Side-chain replacements in an antibody Fv against a KdsC family phosphatase

The target is a KdsC family phosphatase from Sulfuricurvum sp.

Target sequence: MIQLLILDVDGCMSEGQIIYTTEGVELKNFNVKDGFAIKEWIKLGHQAAIITGRDSSIVGHRARELDIPHLFQGVKDKQAIAMQLCAELNIAPDEVAAIGDDLNDYRLLKWVGKAYTPADGSDYVKSFAHVLKRRGGDACVREMIEEIIRENGEEELFLSRWI

Starting Fv, with heavy (HC) and light (LC) chains each numbered sequentially: VH: EVQLVESGGGLVQPGGSLRLSCAASGYTFDYYAMNWVRQAPGKGLEWVGWINAYNDKITYAADFKRRFTFSLDTSKSTAYLQMNSLRAEDTAVYYCAKSFTVIYDDQTALSVWGQGTLVTVSS VL: DIQLTQSPSSLSASVGDRVTITCSASQDFDSVFNWYQQKPGKAPKVLIYFDSHLASGVPSRFSGSGSGTDFTLTISSLQPEDFATYYCQQVNRDFSTFGQGTKVEIK

Here is the predicted structure of the unmutated complex.
């Protein structure tokens, strides 16, 4: 039973575009459908973390607004951080699902119990990860979460809050 | 297993100095902040400040900024608290404590604490 | 500066009682709130983090709730091992503050 989601930001929660104004202000465009699913996952009593290679105050703001309690930015070795977090939470690797889109996610995705990649993820990652139908930034994270909720047998509980 | 071990406490006269050490093991030291918290005998917890091994940011609580200095030796996974111009009111157990996560300008909670080291300042 | 006021500062309760401890901040700095338990001669131990998340290994009788400047720790059915001092903590982007503590004693 999956208890922890590990989320990549650029290319998963976002389309992977790097956007600046002429003043150098960074922008990111997140998907509200992902936000809904992440909050419902946490309300089911499960854990969520962001592990990202970039360091952005925008990601900090998004994590806070989604109630994601574990945020790691500027990470060079995502697997090492994931192993440490799992030890602190007393969660085994086979209870972890992760989404990533590129080679910097490869080792993490090989280590977790369930690996996911967006439809536009790297071919190197697609060779072993579950390939989602949706692209990065286009609600692929929600697609993943809803599949995991079904596989955990929690769909009735999840829907009971709404229908 | 994550462990934090404080050392360097002891008896010191007013106006003296001490350096406390916090030796960390069982996690990737460079990705977390280290906090210092003290507790005077019979009193509550007091946040002294933190040093963020991830981005090198240091924040002191206002009362300690001039007399206390944080540093790290990442090759030894060790944090230091240098205390100068010690006063009787600095008598306390000093804890180091590791944060859960590192996010930009935020900390969440102190997931693991050391056992504490007693600093006694008296004439 | 944020001041955190815990209420009550001490209380006496029996095993099985529902216990509620409140923590009020003097200002809203968009802080995250945490709760710690400390037994005599021991280091504090995290119970609740990020307002309402239960730390690993903490019994489900503990819960945290609240928003803005007012937060609550609840013990639904007090057990013998729960007699301790409880601290709230706020963390914002610039600094952290602890409440003064609430001592829970056997009645």
């Amino acid at each position: 039973m999956i208890q922890l989601l590990i989320l990549d930001v650029d290319g998963c929660m976002s389309e992977g575009q790097i956007i600046y104004t002429t003043e150098g202000v960074e922008l990111k465009n997140f998907n509200v459908k992902d936000g809904f699913a992440i909050k419902e996952w946490i309300k089911l009593g499960h854990q969520a973390a962001i592990i990202t290679g970039r360091d952005s105050s925008i990601v900090g703001h998004r994590a806070r607004e989604l109630d994601i309690p574990h945020l790691f930015q500027g990470v060079k070795d995502k697997q090492a951080i994931a192993m440490q977090l799992c030890a602190e939470l007393n969660i085994a690797p086979d209870e972890v699902a992760a989404i990533g889109d590129d080679l910097n996610d490869y080792r993490l995705l090989k280590w977790v119990g369930k690996a996911y990649t967006p439809a536009d993820g790297s071919d190197y990652v697609k060779s072993f990860a579950h390939v989602l139908k949706r692209r990065g930034g286009d609600a692929c994270v929600r697609e993943m979460i809803e599949e995991i909720i079904r596989e955990n047998g929690e769909e009735e509980l999840f829907l009971s809050r709404w229908i | 297993e994550v462990q934090l071990v404080e050392s360097g406490g002891g008896l010191v006269q007013p106006g003296g100095s001490l350096r406390l050490s916090c030796a960390a093991s069982g996690y990737t030291f460079d990705y977390y902040a280290m906090n210092w918290v003290r507790q005077a005998p019979g009193k509550g917890l007091e946040w002294v400040g933190w040093i963020n091994a991830y981005n090198d940011k240091i924040t002191y609580a206002a009362d300690f900024k001039r007399r206390f200095t944080f540093s790290l030796d990442t090759s030894k996974s060790t944090a230091y608290l240098q205390m100068n111009s010690l006063r009787a009111e600095d008598t306390a157990v000093y804890y180091c404590a590791k944060s859960f996560t590192v996010i930009y300008d935020d900390q969440t909670a102190l997931s693991v604490w050391g056992q504490g080291t007693l600093v006694t300042v008296s004439s | 500066d944020i001041q955190l006021t815990q209420s009550p500062s001490s209380l006496s309760a029996s095993v099985g009682d529902r216990v509620t401890i409140t923590c009020s901040a003097s200002q809203d700095f968009d802080s995250v709130f945490n709760w710690y338990q400390q037994k005599p001669g021991k280091a504090p131990k995290v119970l609740i983090y990020f307002d309402s998340h239960l730390a690993s290994g903490v019994p489900s009788r503990f819960s945290g709730s609240g928003s803005g400047t007012d937060f609550t720790l609840t013990i639904s059915s007090l057990q013998p091992e729960d007699f301790a001092t409880y601290y709230c903590q706020q963390v914002n982007r610039d600094f952290s503050t602890f409440g003064q503590g609430t001592k829970v004693e056997i009645k």

All structures and outcomes here come from computational prediction, and real binding may differ.

Carrying LC S31Q and F50E, the first design is predicted to bind far more weakly than the starting Fv. In CDR-L1, Ser31 has no stable target contact, while Phe50 in CDR-L2 rests against the target's Arg64, Asp67, Ile68 and Pro69. The variant cannot be placed reliably on the target. Glutamate may cost hydrophobic contact and bring negative charge near Asp67, though Gln31 could also contribute.

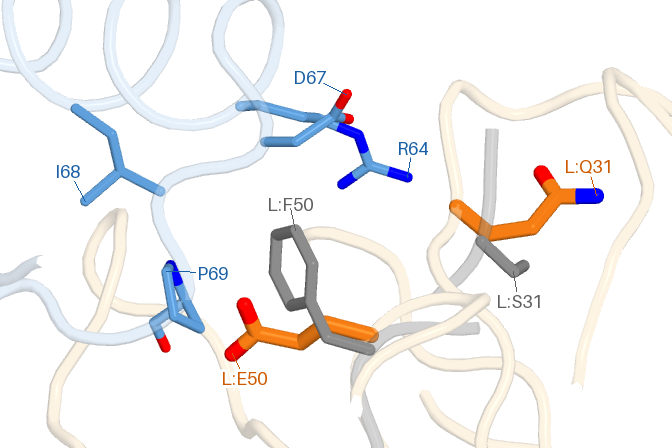
LC F50E and S31Q near target Arg64, Asp67, Ile68 and Pro69, with old side chains in gray, new ones in orange and target residues in blue. Here and below, any dashes link polar atoms that lie close in one sampled model; a bond that most other predictions lack is treated as absent in the text.

In this model, LC V32R with F50M appears to leave binding about where it was. Met50 keeps only target Pro69 among the phenylalanine's partners, and LC Tyr49 loses its packing there. Arg32, however, lies against target Arg64, which valine only grazes. The gain may offset the losses, and the starting Fv remains the best design so far.

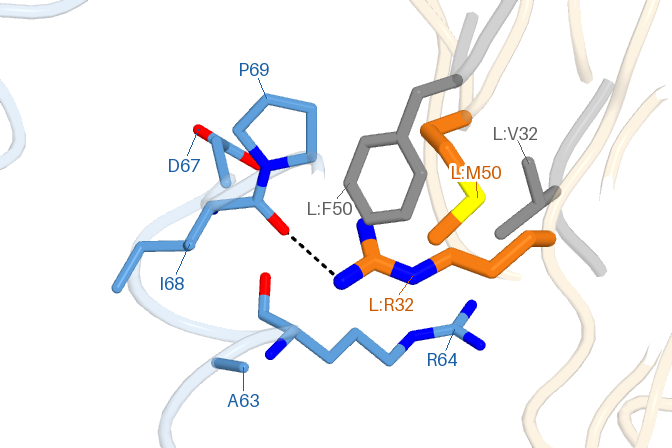
LC F50M and V32R beside target Arg64, Asp67, Ile68 and Pro69.

The replacement HC Y31L is classed as strongly affinity-reducing in the prediction. Tyr31, in CDR-H1, packs against target Ile81, and with leucine no dependable complex emerges. Since this is the only change, hydrophobicity alone seems insufficient here, and the tyrosine's ring, reach or hydroxyl probably matters. The replacement is dropped.

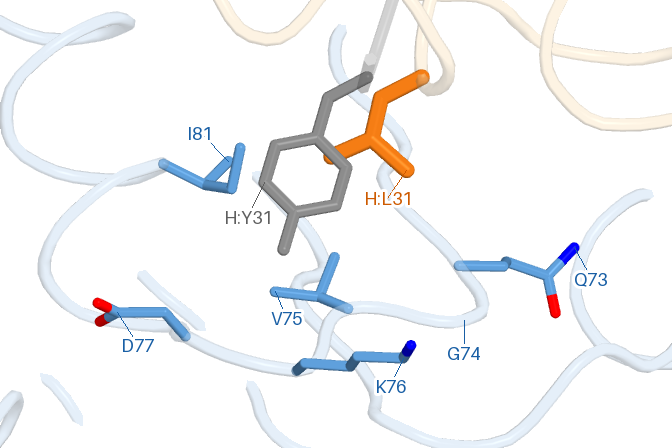
HC Y31L near target Gly74, Val75 and Ile81.

With HC T101N, HC I103L and LC H53F, the binder has improved predicted binding. In CDR-L2, His53 contacts target Pro69, whereas Phe53 also covers Ile42 and Gln47, a patch that plausibly suits a larger, less polar ring. In CDR-H3, Asn101 gives up threonine's contacts with target His70 and Phe72, though neighboring HC Val102 picks up Phe72. Position 103 moves from target Leu71 to Gln73 and Val75. No single replacement can take the credit, and all three are carried forward in the best design so far.

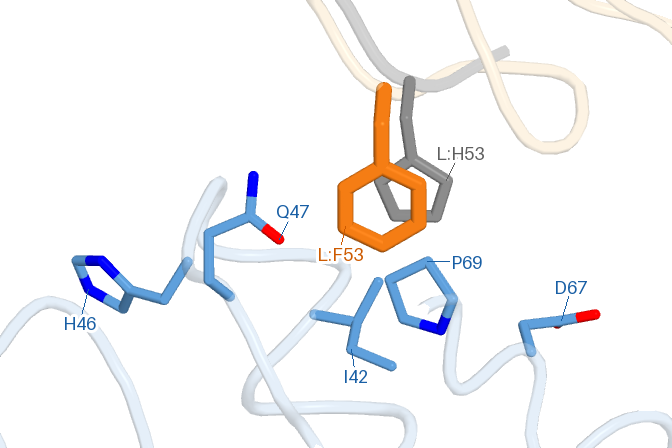
LC H53F beside target Ile42, Gln47 and Pro69.

LC Y49S with S56N appears to make the modelled binder much worse at binding the target. Although it is a framework residue, Tyr49 hydrogen-bonds to target Gln47 and His70 and packs against Pro69 and His70. Ser56, in CDR-L2, sits against target Leu89. The variant has no trustworthy binding arrangement and is set aside. Serine is probably too short to do the tyrosine's work, but Asn56 may share the blame.

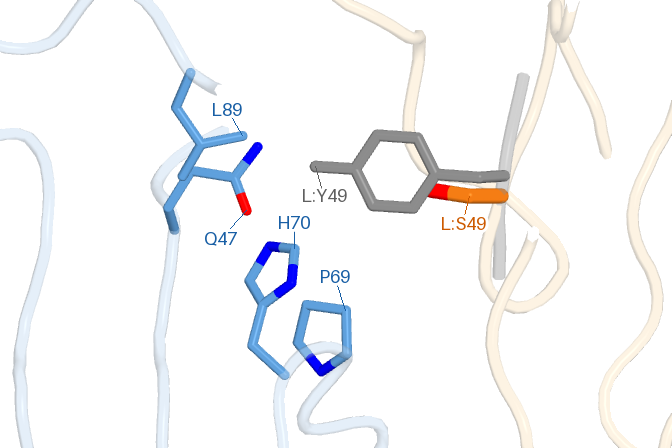
LC Y49S near target Gln47, Pro69 and His70.

The design combining HC Y27G, F100H and L103V falls in the strongly affinity-reducing class, as computed. Gly27 loses tyrosine's faint contact with target Gln84. The shorter Val103 only brushes target Gln73, where leucine packs against both Gln73 and Val75. His100 keeps phenylalanine's partners, target His70 and Glu88. These changes only partly explain so large a drop, and glycine may also loosen CDR-H1. None is kept.

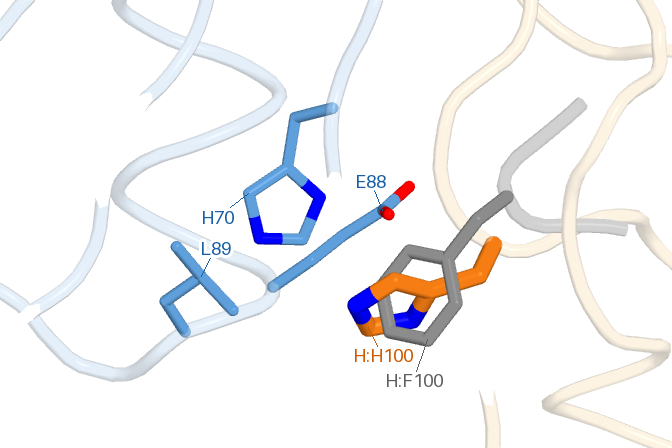
HC F100H beside target His70, Glu88 and Leu89.

Carrying LC F53Q, the binder is expected to bind less well than the best design so far. Glutamine retains target Pro69 but loses Ile42 and Gln47, and a new hydrogen bond from LC Arg93 to target His61 does not make up the difference. This isolated replacement suggests that the broad face of Phe53 is useful, and the ring stays.

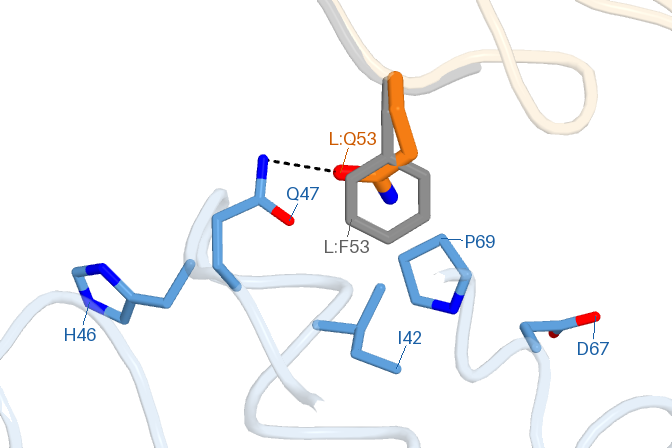
LC F53Q beside target Ile42, Gln47 and Pro69.

In this model, HC Y54R with LC Y49L and D51E leaves the binder far worse at binding. Beforehand, HC Tyr54 in CDR-H2 hydrogen-bonds to the backbone of target Gly74, LC Tyr49 bonds to Gln47 and His70, and LC Asp51 just reaches Arg64. The variant finds no convincing position on the target and is discarded. Leucine cannot supply the side-chain hydrogen bonds of Tyr49, which is one plausible cause, but the three effects cannot be separated.

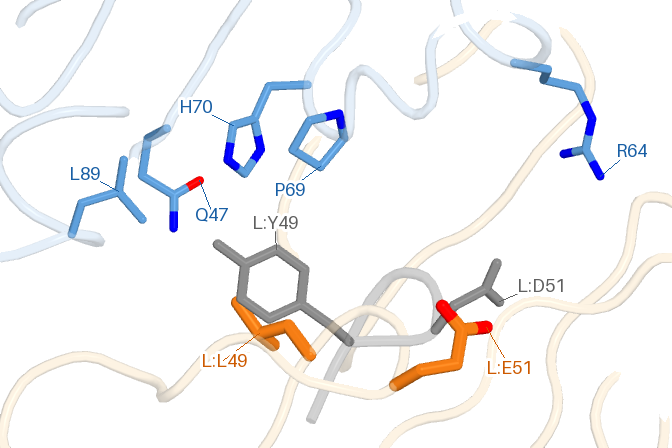
LC Y49L and D51E near target Gln47, Arg64, Pro69 and His70.

For HC T28I, the predicted classification is affinity-enhancing. Thr28, in CDR-H1, makes only glancing contact with target Gln84. Isoleucine packs against Ala80 on the same target helix, and a backbone hydrogen bond forms with Gln84. Elsewhere, LC Asp30 gains a backbone hydrogen bond with target Arg64, while HC Val102 leaves Phe72. The larger nonpolar side chain probably helps seat the loop against the helix. Ile28 joins the best design so far.

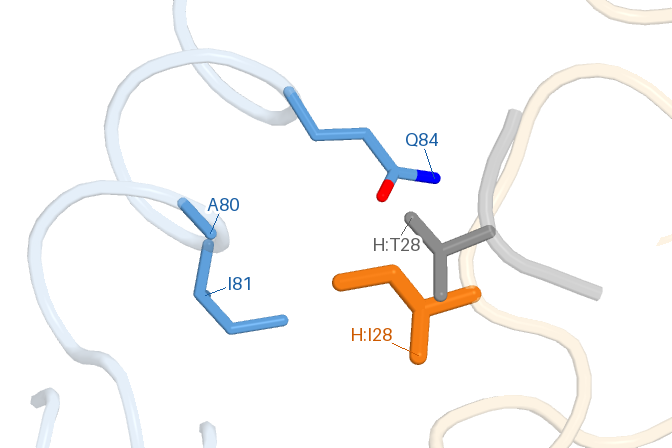
HC T28I beside target Ala80, Ile81 and Gln84.

With LC D30Q, S31D and F50T, the binder is impaired in predicted binding. Neutral Gln30 loses aspartate's salt bridge and backbone hydrogen bond with target Arg64, merely skimming it and His61. Position 31 keeps its backbone bond to Arg64. Thr50 holds target Pro69 but loses Asp67 and Ile68, and LC Asp51 comes close to the like-charged Asp67. LC Tyr49 gains packing on Pro69, but the HC Ser111 bond to target Glu88 and the LC Ser56 contact with Leu89 disappear. Poorer charge pairing and coverage could both contribute, and the design is set aside.

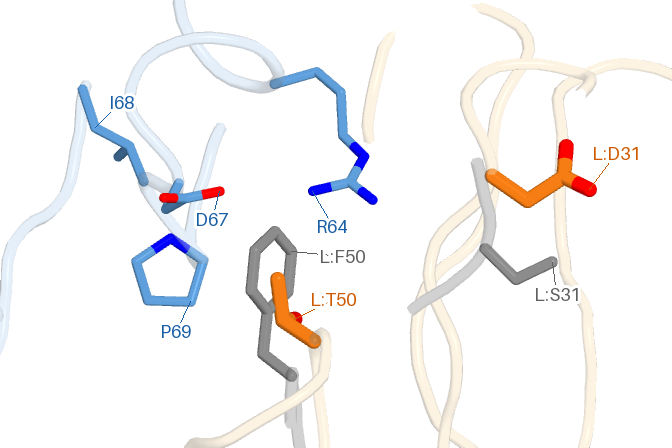
LC F50T and S31D near target Arg64, Asp67, Ile68 and Pro69.

LC F53I appears to leave the binder worse at binding in the model. Like glutamine, isoleucine keeps target Pro69 and loses Ile42 and Gln47. HC Tyr27 gains packing on target Gln84, and HC Asn101 and LC Ser56 bond to the backbones of target Leu71 and Leu89, respectively, without rescuing the result. Because polar and aliphatic replacements lose the same contacts, the ring's size and shape seem to matter more than hydrophobicity alone. Phe53 is retained.

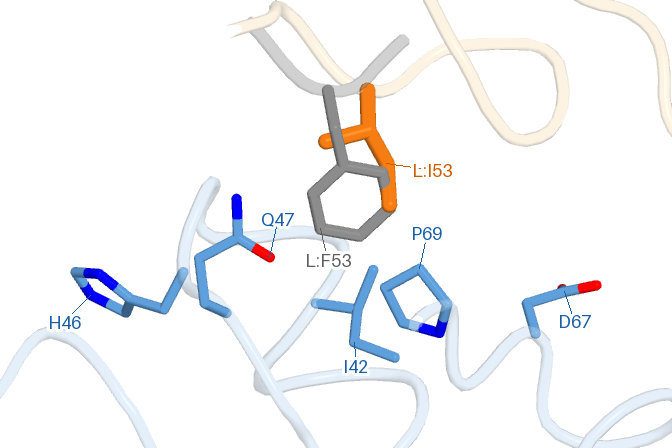
LC F53I beside target Ile42, Gln47 and Pro69.

The pair HC N101W and LC S56K is predicted to be strongly affinity-reducing. In the best design so far, Asn101 now hydrogen-bonds to the backbone of target Pro69 and packs against His70 and Phe72, while Ser56 touches Leu89. The variant yields no reliable complex and is dropped. Tryptophan may be too bulky against this target strand, or the long, charged lysine may be a poor neighbor for Leu89.

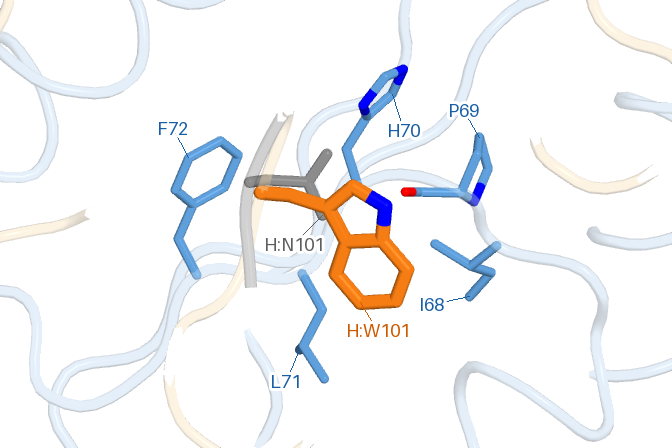
HC N101W near target Pro69, His70, Leu71 and Phe72.

Carrying LC F53I and S56T, the binder is greatly impaired in computed binding. Ile53 again keeps only target Pro69. Thr56 preserves the Leu89 contact, bonds to its backbone and also reaches target Asn90. HC Tyr27 packs against target Gln84, and HC Asp106 forms a salt bridge with Arg64. Yet the drop is larger than with F53I alone, suggesting that threonine is unfavorable in this setting, for reasons the contacts do not reveal. Neither replacement is kept.

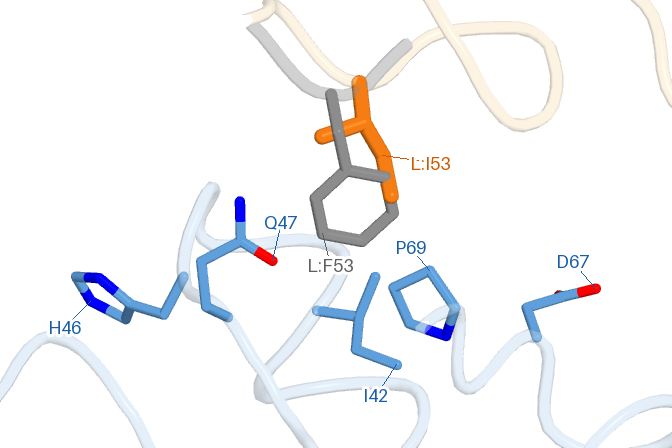
LC F53I near target Ile42, Gln47 and Pro69.

In this model, HC N101L with Q107I leaves the binder roughly no better or worse at binding. The Fv shifts on the target. Leu101 gives up target Pro69 and His70, keeps Phe72, and gains packing on Gln84 and Leu85 and a backbone hydrogen bond with Glu88. Ile107 loses glutamine's bond to target Arg64. HC Ile28 and Tyr31 gain packing on target Gln84, and HC Leu103 on Phe72, while HC Tyr32 loses both and HC Ser111 releases Glu88. The exchanges seem to balance, and the best design so far stands.

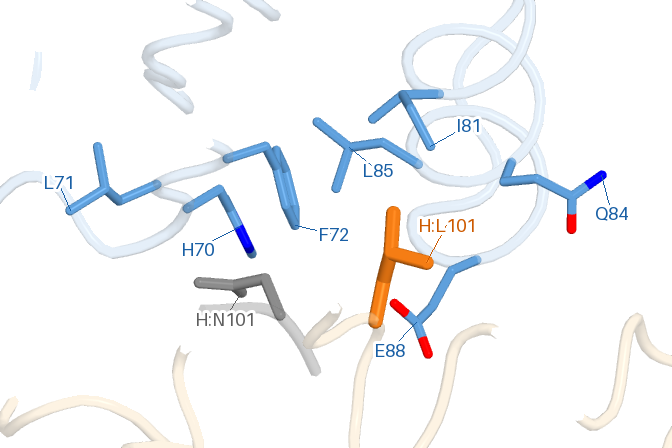
HC N101L among target His70, Phe72, Gln84, Leu85 and Glu88.

The combination of HC L110M and LC S56A is classed as affinity-enhancing in the prediction. Position 110, in CDR-H3, has no lasting target contact with either side chain, and Ala56 rests on target Leu89 just as serine does. The contacts therefore do not explain the gain. Alanine may better suit its nonpolar neighbor, or methionine may help support the loop. Both are carried forward.

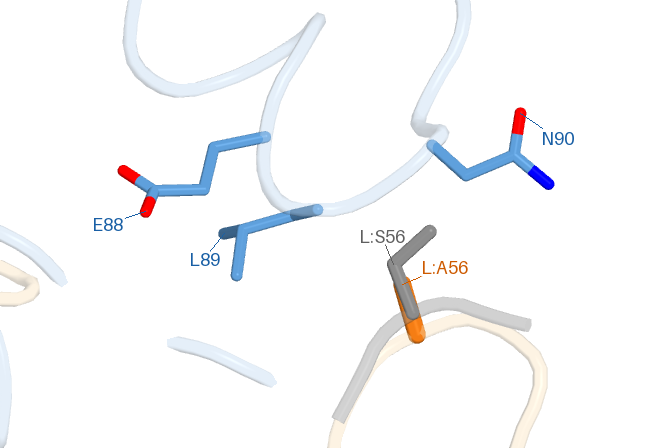
LC S56A beside target Glu88, Leu89 and Asn90.

With HC Y31I, HC Y104F and LC F53I, the binder is expected to bind far more weakly than the best design so far. By this stage, Tyr31 hydrogen-bonds to the backbone of target Gly74 and packs against Val75 and Ile81; isoleucine keeps only Ile81. Phe104, in CDR-H3, moves from target Ser57 to Asp55 and Ser56, and Ile53 again loses Ile42 and Gln47. The result agrees with the earlier single replacements at HC 31 and LC 53, leaving the effect of Y104F unresolved. None is adopted.

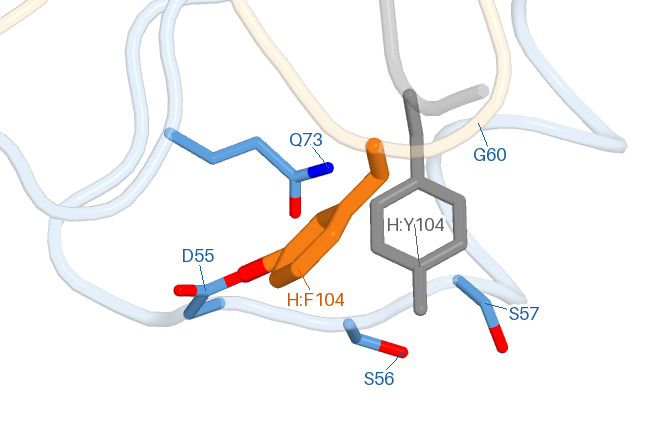
HC Y104F near target Asp55, Ser56 and Ser57.

The best design overall carries HC T28I, T101N, I103L and L110M with LC H53F and S56A. It is predicted to bind far better than the starting Fv, with a confidently modelled interface.

Final sequence: VH: EVQLVESGGGLVQPGGSLRLSCAASGYIFDYYAMNWVRQAPGKGLEWVGWINAYNDKITYAADFKRRFTFSLDTSKSTAYLQMNSLRAEDTAVYYCAKSFNVLYDDQTAMSVWGQGTLVTVSS VL: DIQLTQSPSSLSASVGDRVTITCSASQDFDSVFNWYQQKPGKAPKVLIYFDSFLAAGVPSRFSGSGSGTDFTLTISSLQPEDFATYYCQQVNRDFSTFGQGTKVEIK

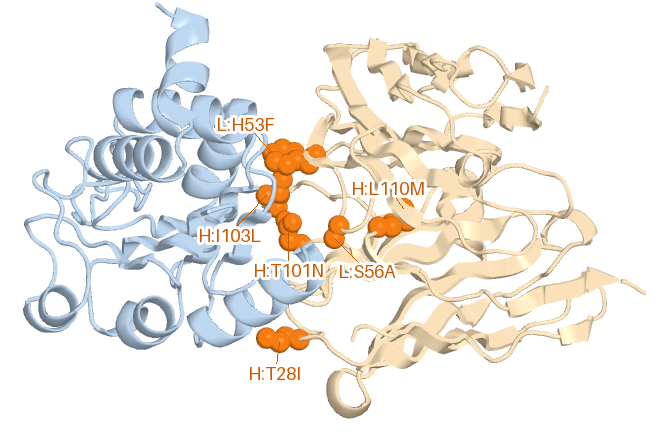
The whole final complex, with the target in pale blue, the binder in pale orange and side chains that differ from the start as orange spheres.

Against this target, the predictions favor broad aromatic contacts supported by hydrogen bonds. The clearest preferences are phenylalanine at LC 53, spanning target Ile42, Gln47 and Pro69; tyrosine at HC 31, reaching target Gly74, Val75 and Ile81; and isoleucine at HC 28, against target Ala80.

Evidence from combined replacements is less direct. It favors keeping LC Tyr49 at target Gln47 and His70, LC Phe50 over Asp67 to Pro69, and a negative charge at LC 30 for Arg64. It also points to a tiny side chain at LC 56 beside target Leu89, and a medium-sized one at HC 101, where asparagine bonds to target His70 and the backbones of Pro69 and Leu71. HC Phe100 packs against target His70 and Glu88, and HC Lys98, never varied, forms a salt bridge with Glu88.

The predictions argue against aliphatic substitutes for the rings at HC 31 and LC 53 and, more tentatively, against removing LC Tyr49, putting an acid at LC 50, or adding bulk at LC 56 or tryptophan at HC 101. Extra contacts elsewhere do not reliably repay the loss of a well-placed ring.